A nanobody against a Hyphomicrobium DUF4376 protein

The target was a DUF4376 domain-containing protein from unclassified Hyphomicrobium.

Target sequence: MASTTYTLNGANLTPGQPFVESGIAYPANWLALASNDDLAAHGIVKTVVSDPDPTPEEIKARLVAVADRKILALQASGVTINGVAVETTEKGLIMIGGAAQRADKDPSAVCHWTIAPGVDVDLNAETTTALGLAVSNWVDAGYVTLRAVYAAIDAGTITTAAQVEDPTTVGVMGWPVATITT

Starting nanobody: QVQLQESGGGLVQAGGSLKLSCTASGLTSDVFQMGWFRQIARKKREFVASIYLSSGVTNYLDSVKGRFIISRDDAKNTLYLQMNSLKPEDTAVYYCAAAALILEGGKEVVTNYWGQGTQVTVSS

Computed backbone of the complex, before any changes:
């Protein structure tokens, strides 16, 4: 982003404000509409100062921030495995983890699981245990991908935010999907 | 050293099926994901499908989802791509790929290994 300043006889003019030059009043929008020739004719000096280009380190830090937002969004989205939706928030992981632990120890357990508001399913112990493992595997896949994305940013293989969102475009295999059929 | 060898490509009519194989040798525990990419002449490689080795989690390019199935046989160190309902736009050189996270100088580096490619041609 560039910043632009306007001066008249060494004094700053504020864009969006009226001003007076040689006894003539100018409307608040005059600077926004003036050509460079208009500015020169009225003795107004336009100075454009461009922001410095980001360093390679600043670019990498911005890309890491995009990756951090991506893993957070993935964790917030939940995962659906064979039609069973599981929240992958901290609470959701605790709930499925506890259900799977109980099911592992009690083959007769029935897990009463809500997959949507007003939509419930009953899962037997075998299915509940398998679901817990699948959710854990999905979470792990997200974090392994995050490590690969960090490494690719550091190496300069990923250079844009779009590549962080879809690293398959640069040969890094992508983020796990939110719907899995096994 | 990781080496990947593809096979199973060929000529097939639209609507047909092919099964690609990728035999891997020298895989290390650093390899975390394997997959298939494809390349049409003069274009960048396009991701097709992948599988995480420890978990079995799969990913697919949207345009092949439901038609292509990635799988593996751990005993044979072989990765498969079952391609069904093939379309002329699936014509490409298909590459097997493996991705590893390797620790170099105390930090993780992503390294990709590629096979030599196998041609798939789908005629209308």
């Amino acid at each position: 982003m560039a910043s632009t300043t306007y001066t008249l006889n060494g004094a700053n003019l504020t864009p969006g404000q009226p001003f007076v030059e040689s006894g003539i009043a100018y409307p608040a929008n005059w600077l926004a509409l003036a050509s460079n020739d208009d500015l020169a004719a009225h003795g107004i000096v336009k100075t454009v100062v461009s922001d410095p280009d980001p360093t390679p380190e600043e670019i990498k830090a911005r890309l890491v921030a995009v990756a951090d937002r991506k893993i957070l969004a993935l964790q917030a989205s939940g995962v659906t495995i064979n039609g069973v939706a599981v929240e992958t928030t901290e609470k959701g992981l605790i709930m499925i983890g506890g259900a799977a632990q109980r099911a592992d120890k009690d083959p007769s357990a029935v897990c009463h699981w809500t997959i949507a508001p007003g939509v419930d399913v009953d899962l037997n112990a075998e299915t509940t245990t398998a679901l817990g493992l699948a959710v854990s595997n999905w979470v792990d896949a997200g974090y392994v991908t995050l490590r690969a994305v960090y490494a690719a940013i550091d190496a300069g293989t990923i250079t844009t935010a779009a590549q962080v969102e879809d690293p398959t475009t640069v040969g890094v295999m992508g983020w796990p999907v939110a719907t899995i059929t096994t | 050293q990781v080496q990947l060898q593809e096979s199973g490509g060929g000529l097939v009519q639209a609507g047909g099926s092919l099964k690609l194989s990728c035999t891997a040798s020298g895989l290390t525990s650093d390899v975390f994901q394997m997959g298939w990419f494809r390349q049409i002449a003069r274009k960048k490689r396009e991701f097709v499908a992948s599988i995480y080795l420890s978990s079995g989690v799969t990913n697919y390019l949207d345009s092949v989802k439901g038609r292509f199935i990635i799988s593996r046989d751990d005993a044979k160190n072989t990765l498969y791509l079952q391609m069904n309902s093939l379309k002329p736009e699936d014509t490409a050189v298909y590459y097997c790929a493996a991705a590893a996270l390797i620790l170099e100088g105390g930090k993780e580096v992503v390294t990709n290994y590629w096979g030599q490619g196998t041609q798939v041609t789908v005629s209308s």

All structures and binding effects here were computed, and would need experiments to confirm them.

1. The pair p.Ser50Trp/p.Glu108Gln was predicted to weaken binding greatly relative to the starting nanobody. Binder Ser50 in CDR2 had rested against target Met173, and Glu108 in CDR3 had formed a salt bridge with target Arg147. The variant could not be placed reliably. Crowding by tryptophan or loss of the charge could have been responsible.

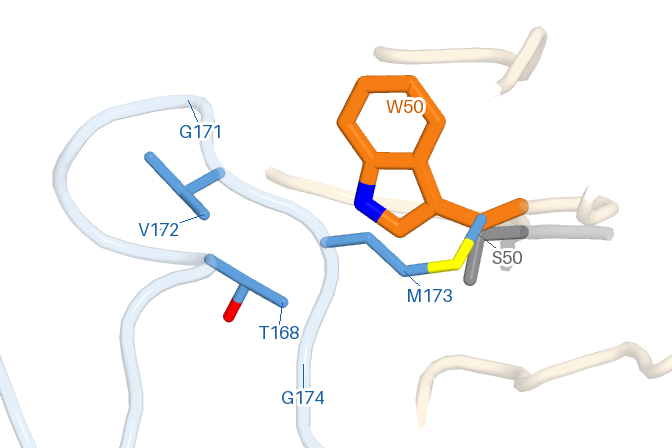
The change p.Ser50Trp, old side chain gray and new orange, with target Thr168, Gly171, Val172, Met173 and Gly174 in blue. Throughout, dashed lines are the polar contacts of just the one model drawn; a bond that most other predictions lack is treated as absent in the text.

2. In CDR1, p.Gly35Val was expected to reduce affinity sharply. The glycine had only grazed target Met173, and no dependable complex emerged with valine. There may have been too little room for a branched side chain.

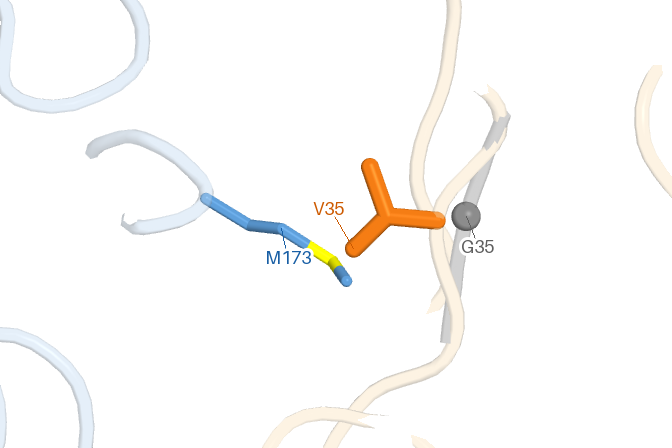
The change p.Gly35Val, overlaid on the earlier pose, beside target Met173.

3. With p.Ser50Asp, the nanobody was a much poorer predicted binder. Its placement was uncertain, but a carboxylate would probably be costly to bury against the target's nonpolar Met173, where the small, neutral serine had sat.

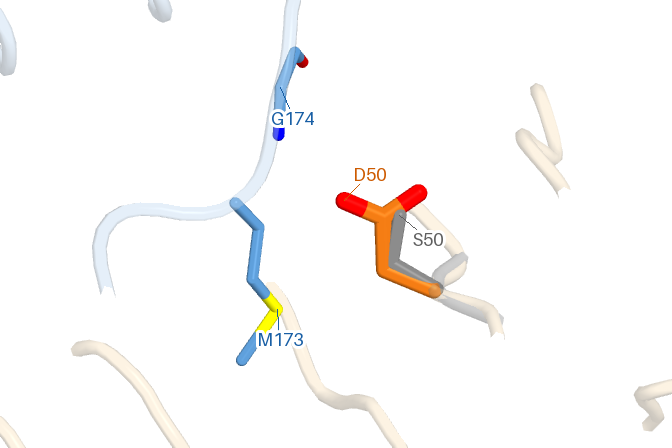
The change p.Ser50Asp, overlaid on the earlier pose, near target Met173 and Gly174.

4. Together, p.Phe32Asp/p.Lys107Arg were predicted to be highly deleterious. Phe32 in CDR1 had covered Val144 and Ala148 on a target helix, whereas aspartate reached only Val144. In CDR3, arginine preserved lysine's salt bridge to target Asp154. The binder shifted, separating its Phe37 from target Met173 and its Val110 from target Ala151. Losing the aromatic ring seemed the likelier cause, though this design could not isolate it.

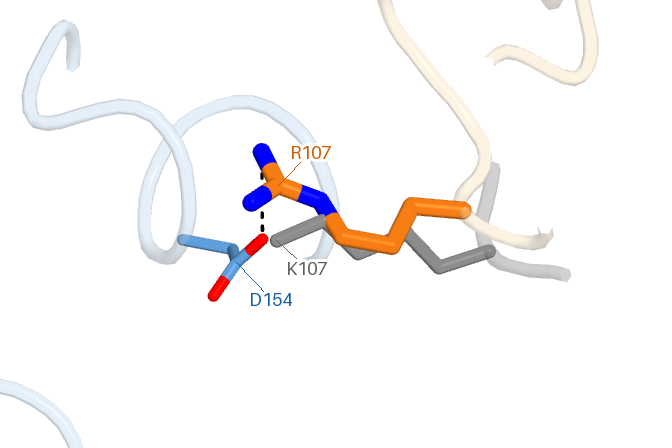
The change p.Lys107Arg beside target Asp154.

5. The single change p.Phe32Glu was predicted to be very harmful. Glutamate still touched target Val144 and gained a salt bridge to Arg147, but left Ala148, while nearby contacts rearranged. An ion pair apparently could not replace a broad ring on this nonpolar patch. The starting nanobody remained the best design so far.

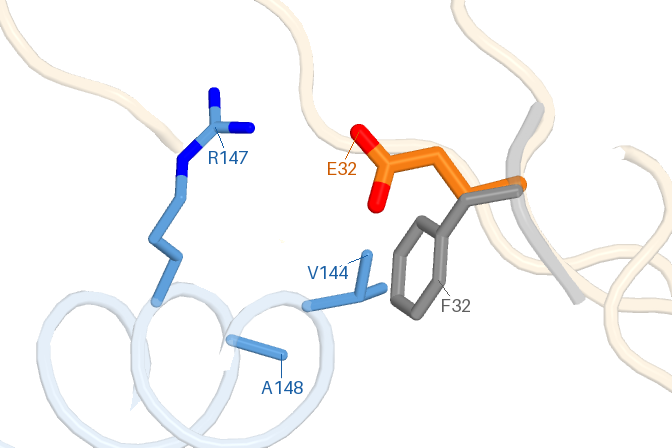
The change p.Phe32Glu with target Val144, Arg147 and Ala148.

6. At the same position, p.Phe32Tyr was expected to enhance affinity, and it was carried forward. Tyrosine retained the packing against target Val144 and Ala148, consistent with a preference for an aromatic ring. Binder Ala99 replaced Ser50 as a contact of target Met173, and binder Val57 left target Ala141. These contacts did not clearly explain the gain.

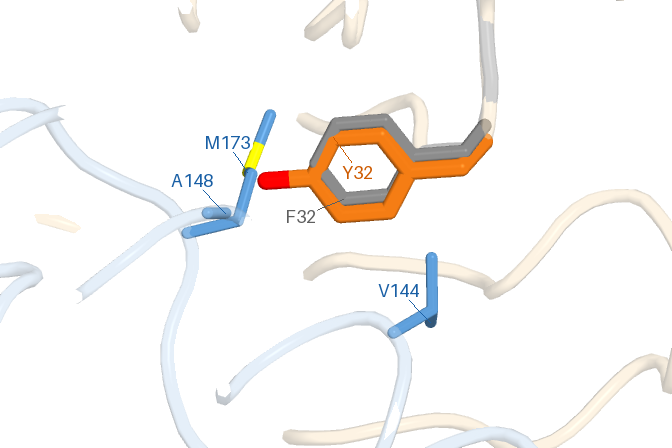
The change p.Phe32Tyr with target Val144, Ala148 and Met173.

7. In CDR3, p.Leu101Tyr gave a poorer predicted binder than the best design so far. Like leucine, tyrosine lay against target Arg147 and Ala148, and it added hydrogen bonds to the backbone of Val144 and Ala148. Although binder Val57 gained packing, binder Val110 lost its hold on target Ala151 and Ala152. The larger ring may have disturbed the loop's fit.

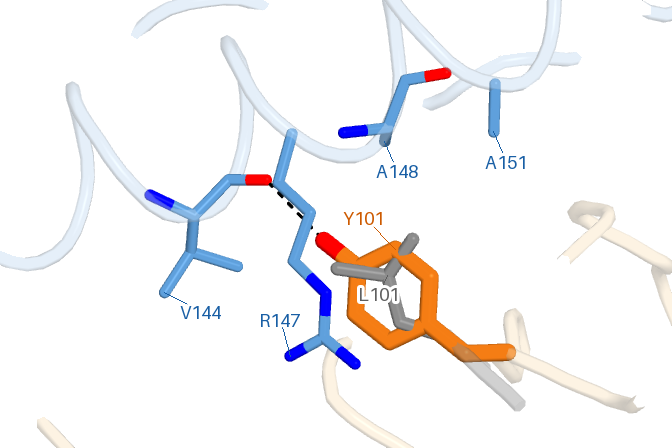
The change p.Leu101Tyr with target Val144, Arg147, Ala148 and Ala151.

8. Combining p.Gln33Met/p.Ser55Tyr was predicted to weaken binding severely. Methionine in CDR1 kept glutamine's contact with target Met173, while tyrosine in CDR2 kept serine's contact with target Asn137 and added packing and a hydrogen bond with Asp140. However, binder Tyr32 parted from target Ala148, and binder Val110 from target Ala151 and Ala152. Those losses may have outweighed the new bond, but neither change could be blamed alone.

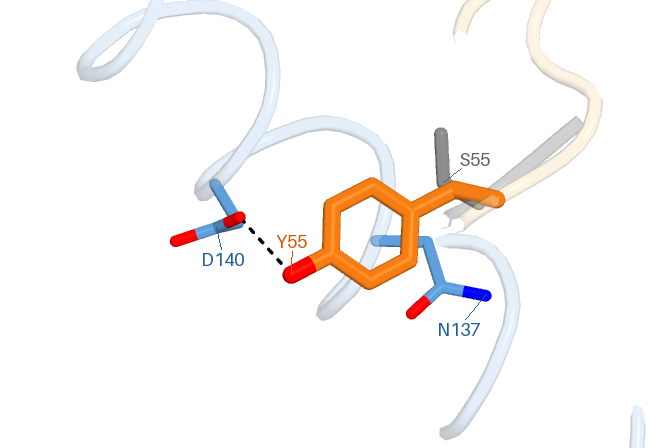
The change p.Ser55Tyr with target Asn137 and Asp140.

9. The change p.Leu101Glu was predicted to be strongly deleterious. Glutamate might have seemed a natural partner for target Arg147, but no trustworthy binding arrangement was found. Leucine had probably suited the hydrocarbon stem of that arginine and the neighboring Ala148, which a charged group would cover poorly.

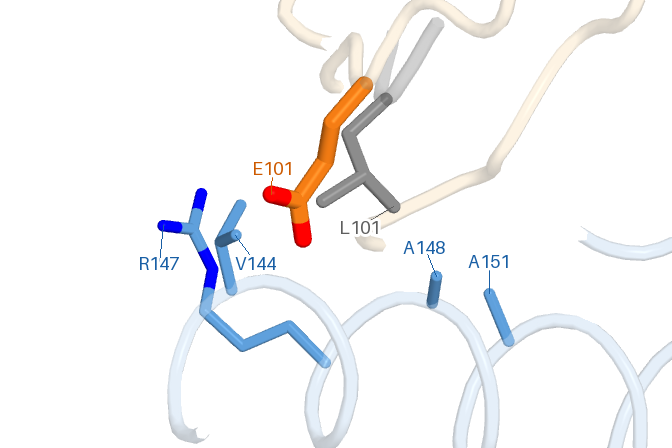
The change p.Leu101Glu, overlaid on the earlier pose, with target Val144, Arg147, Ala148 and Ala151.

10. In CDR2, p.Ser55Gly was predicted to strengthen binding, and it joined Tyr32 in the best design so far. Serine's contact with target Asn137 all but disappeared, yet binder Val57 now settled against target Asn137 and Ala141. Glycine's small size or backbone freedom may have let the loop sit better on the helix.

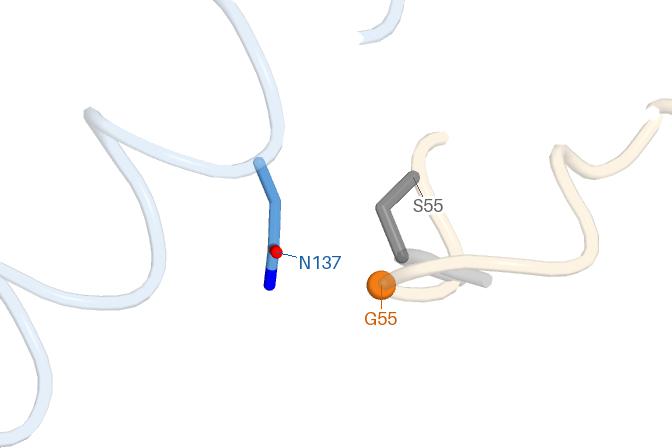
The change p.Ser55Gly beside target Asn137.

11. At the base of CDR3, p.Ala97Ser was predicted to be roughly neutral and was not kept. Both side chains merely brushed target Met173, so the hydroxyl probably had little to act on. A new contact between binder Phe47's framework neighbor Phe37 and target Thr168 brought no evident benefit.

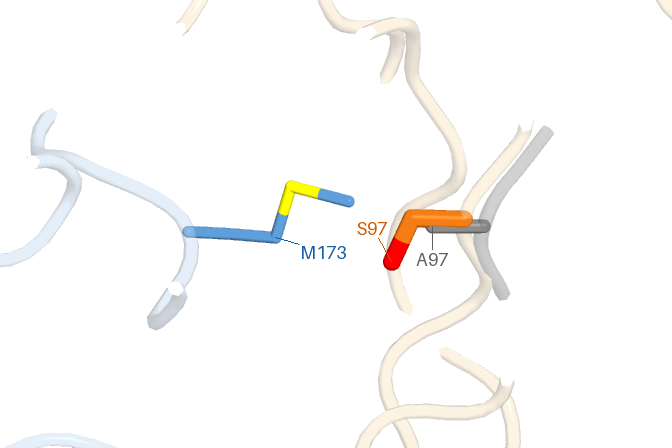
The change p.Ala97Ser beside target Met173.

12. Introducing p.Tyr52Ile was expected to reduce affinity greatly. This CDR2 tyrosine had nestled against target Ala141, Val144 and Pro176, with hydrogen bonds to Thr145 and the backbone of Gly174. Isoleucine retained only the Ala141 contact. Being shorter and lacking a hydroxyl, it presumably could not bridge the target's helix and loop.

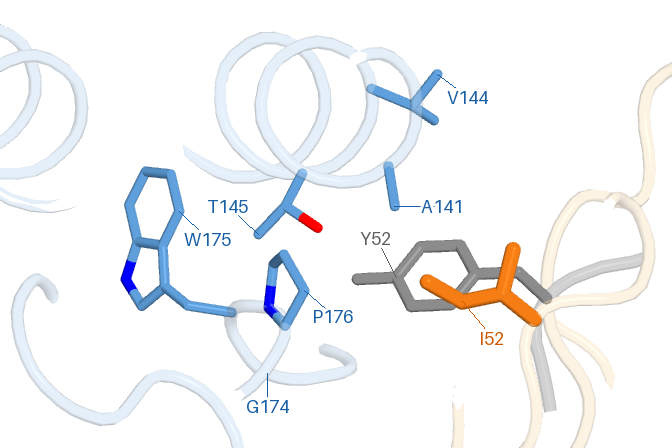
The change p.Tyr52Ile with target Ala141, Val144, Thr145, Gly174, Trp175 and Pro176.

13. The design carrying p.Tyr32Trp/p.Tyr52Leu was a poorer predicted binder. Tryptophan still covered target Val144 and Ala148, but leucine reached only Ala141 and made neither of the tyrosine's hydrogen bonds. Elsewhere in CDR2, Ser54 gained a hydrogen bond to target Asn137, Val57 lost packing, and Asn59 traded its bond to the target's Trp175 backbone for contact with Val177. Losing Tyr52 plausibly explained the decline, though tryptophan's own effect was unresolved.

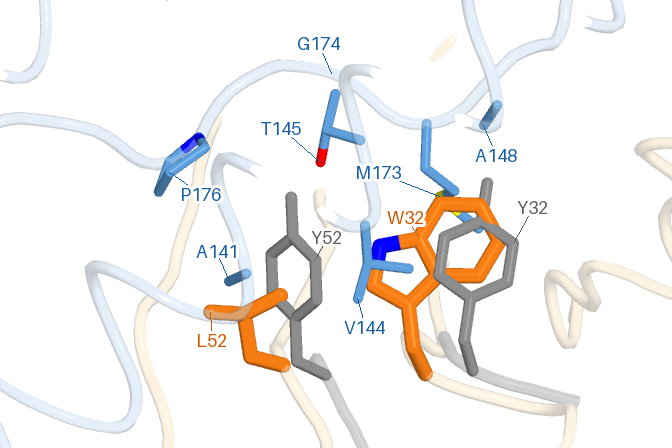
The changes p.Tyr32Trp/p.Tyr52Leu with target residues including Ala141, Val144, Thr145 and Ala148.

14. Back in CDR3, p.Leu101Arg was predicted to be very harmful. Arginine still touched target Arg147 but brought like charges together and gave up leucine's contact with Ala148. Repulsion probably contributed, although glutamate's similar outcome suggested that charge of either sign was unwelcome here.

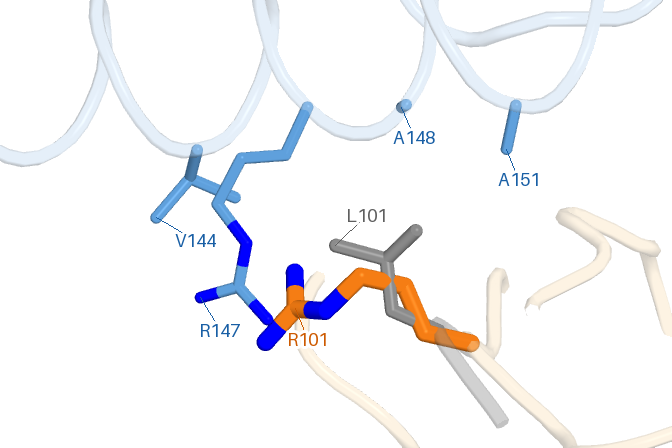
The change p.Leu101Arg with target Val144, Arg147, Ala148 and Ala151.

15. The pair p.Val57Ile/p.Val110Leu was predicted to be beneficial, and both changes were kept. In CDR2, isoleucine held on to target Asn137 and Trp138 and exchanged Ala141 for Ile180. In CDR3, leucine stayed on target Ala148 and exchanged Ala151 and Ala152 for Val172. Reaching these hydrophobic loop residues may have outweighed two losses: binder Ala99's contact with target Met173 and binder Asn112's hydrogen bond to the target's Gly171 backbone. Neither change was tested alone.

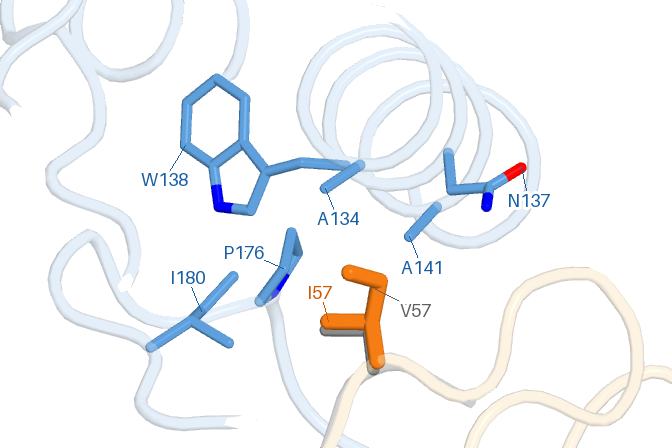
The change p.Val57Ile with target Ala134, Asn137, Trp138, Ala141, Pro176 and Ile180.

16. In CDR3, p.Val109Phe was expected to leave affinity about the same and was not adopted. Phenylalanine, like valine, scarcely reached target Ala151, suggesting that its extra bulk lay outside the interface. Binder Trp114 gained contact with target Gly171, to no clear effect.

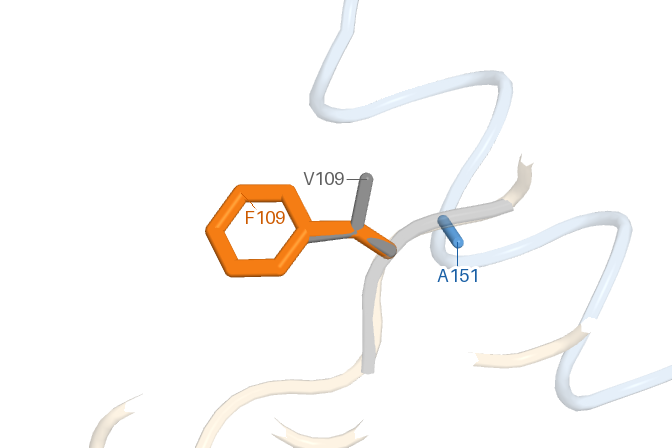
The change p.Val109Phe beside target Ala151.

The best design overall was design 15, carrying p.Phe32Tyr/p.Ser55Gly/p.Val57Ile/p.Val110Leu. It was a far better predicted binder than the starting nanobody, and its interface was modelled with confidence.

Final sequence: QVQLQESGGGLVQAGGSLKLSCTASGLTSDVYQMGWFRQIARKKREFVASIYLSGGITNYLDSVKGRFIISRDDAKNTLYLQMNSLKPEDTAVYYCAAAALILEGGKEVLTNYWGQGTQVTVSS

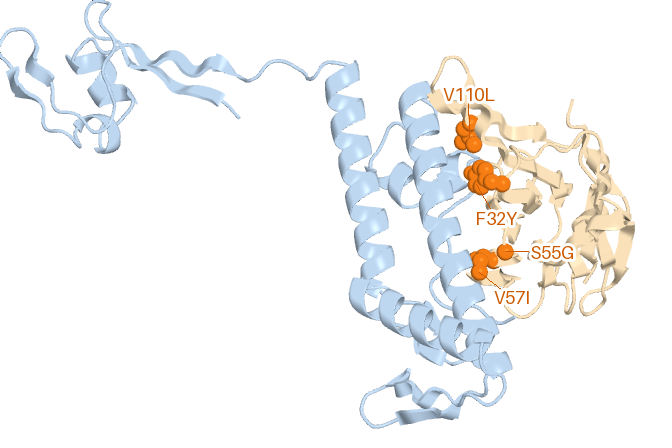
The final complex, with the target pale blue, the binder pale orange and the changed side chains as orange spheres.

The predictions favored a binder that covered the target's helix around Val144 and Ala148 while reaching its adjacent loop. That meant an aromatic ring at binder position 32, preferably tyrosine, leucine at 101, and tyrosine at 52 for both packing and hydrogen bonds. Glycine suited position 55, and isoleucine at 57 with leucine at 110 was favored as a pair. Around this core, binder Gln33, Phe37 and Phe47 lay on the target's Thr168 to Met173 stretch, binder Asn59 bonded to the target backbone, and binder Lys107 and Glu108 paired with target Asp154 and Arg147, though none was tested alone. The predictions argued against acids at binder position 32, charge or a large ring at 101, aliphatic replacements at 52, and enlarging or charging the small residues at 35 and 50 beside target Met173. New polar contacts did not appear to repay lost nonpolar packing.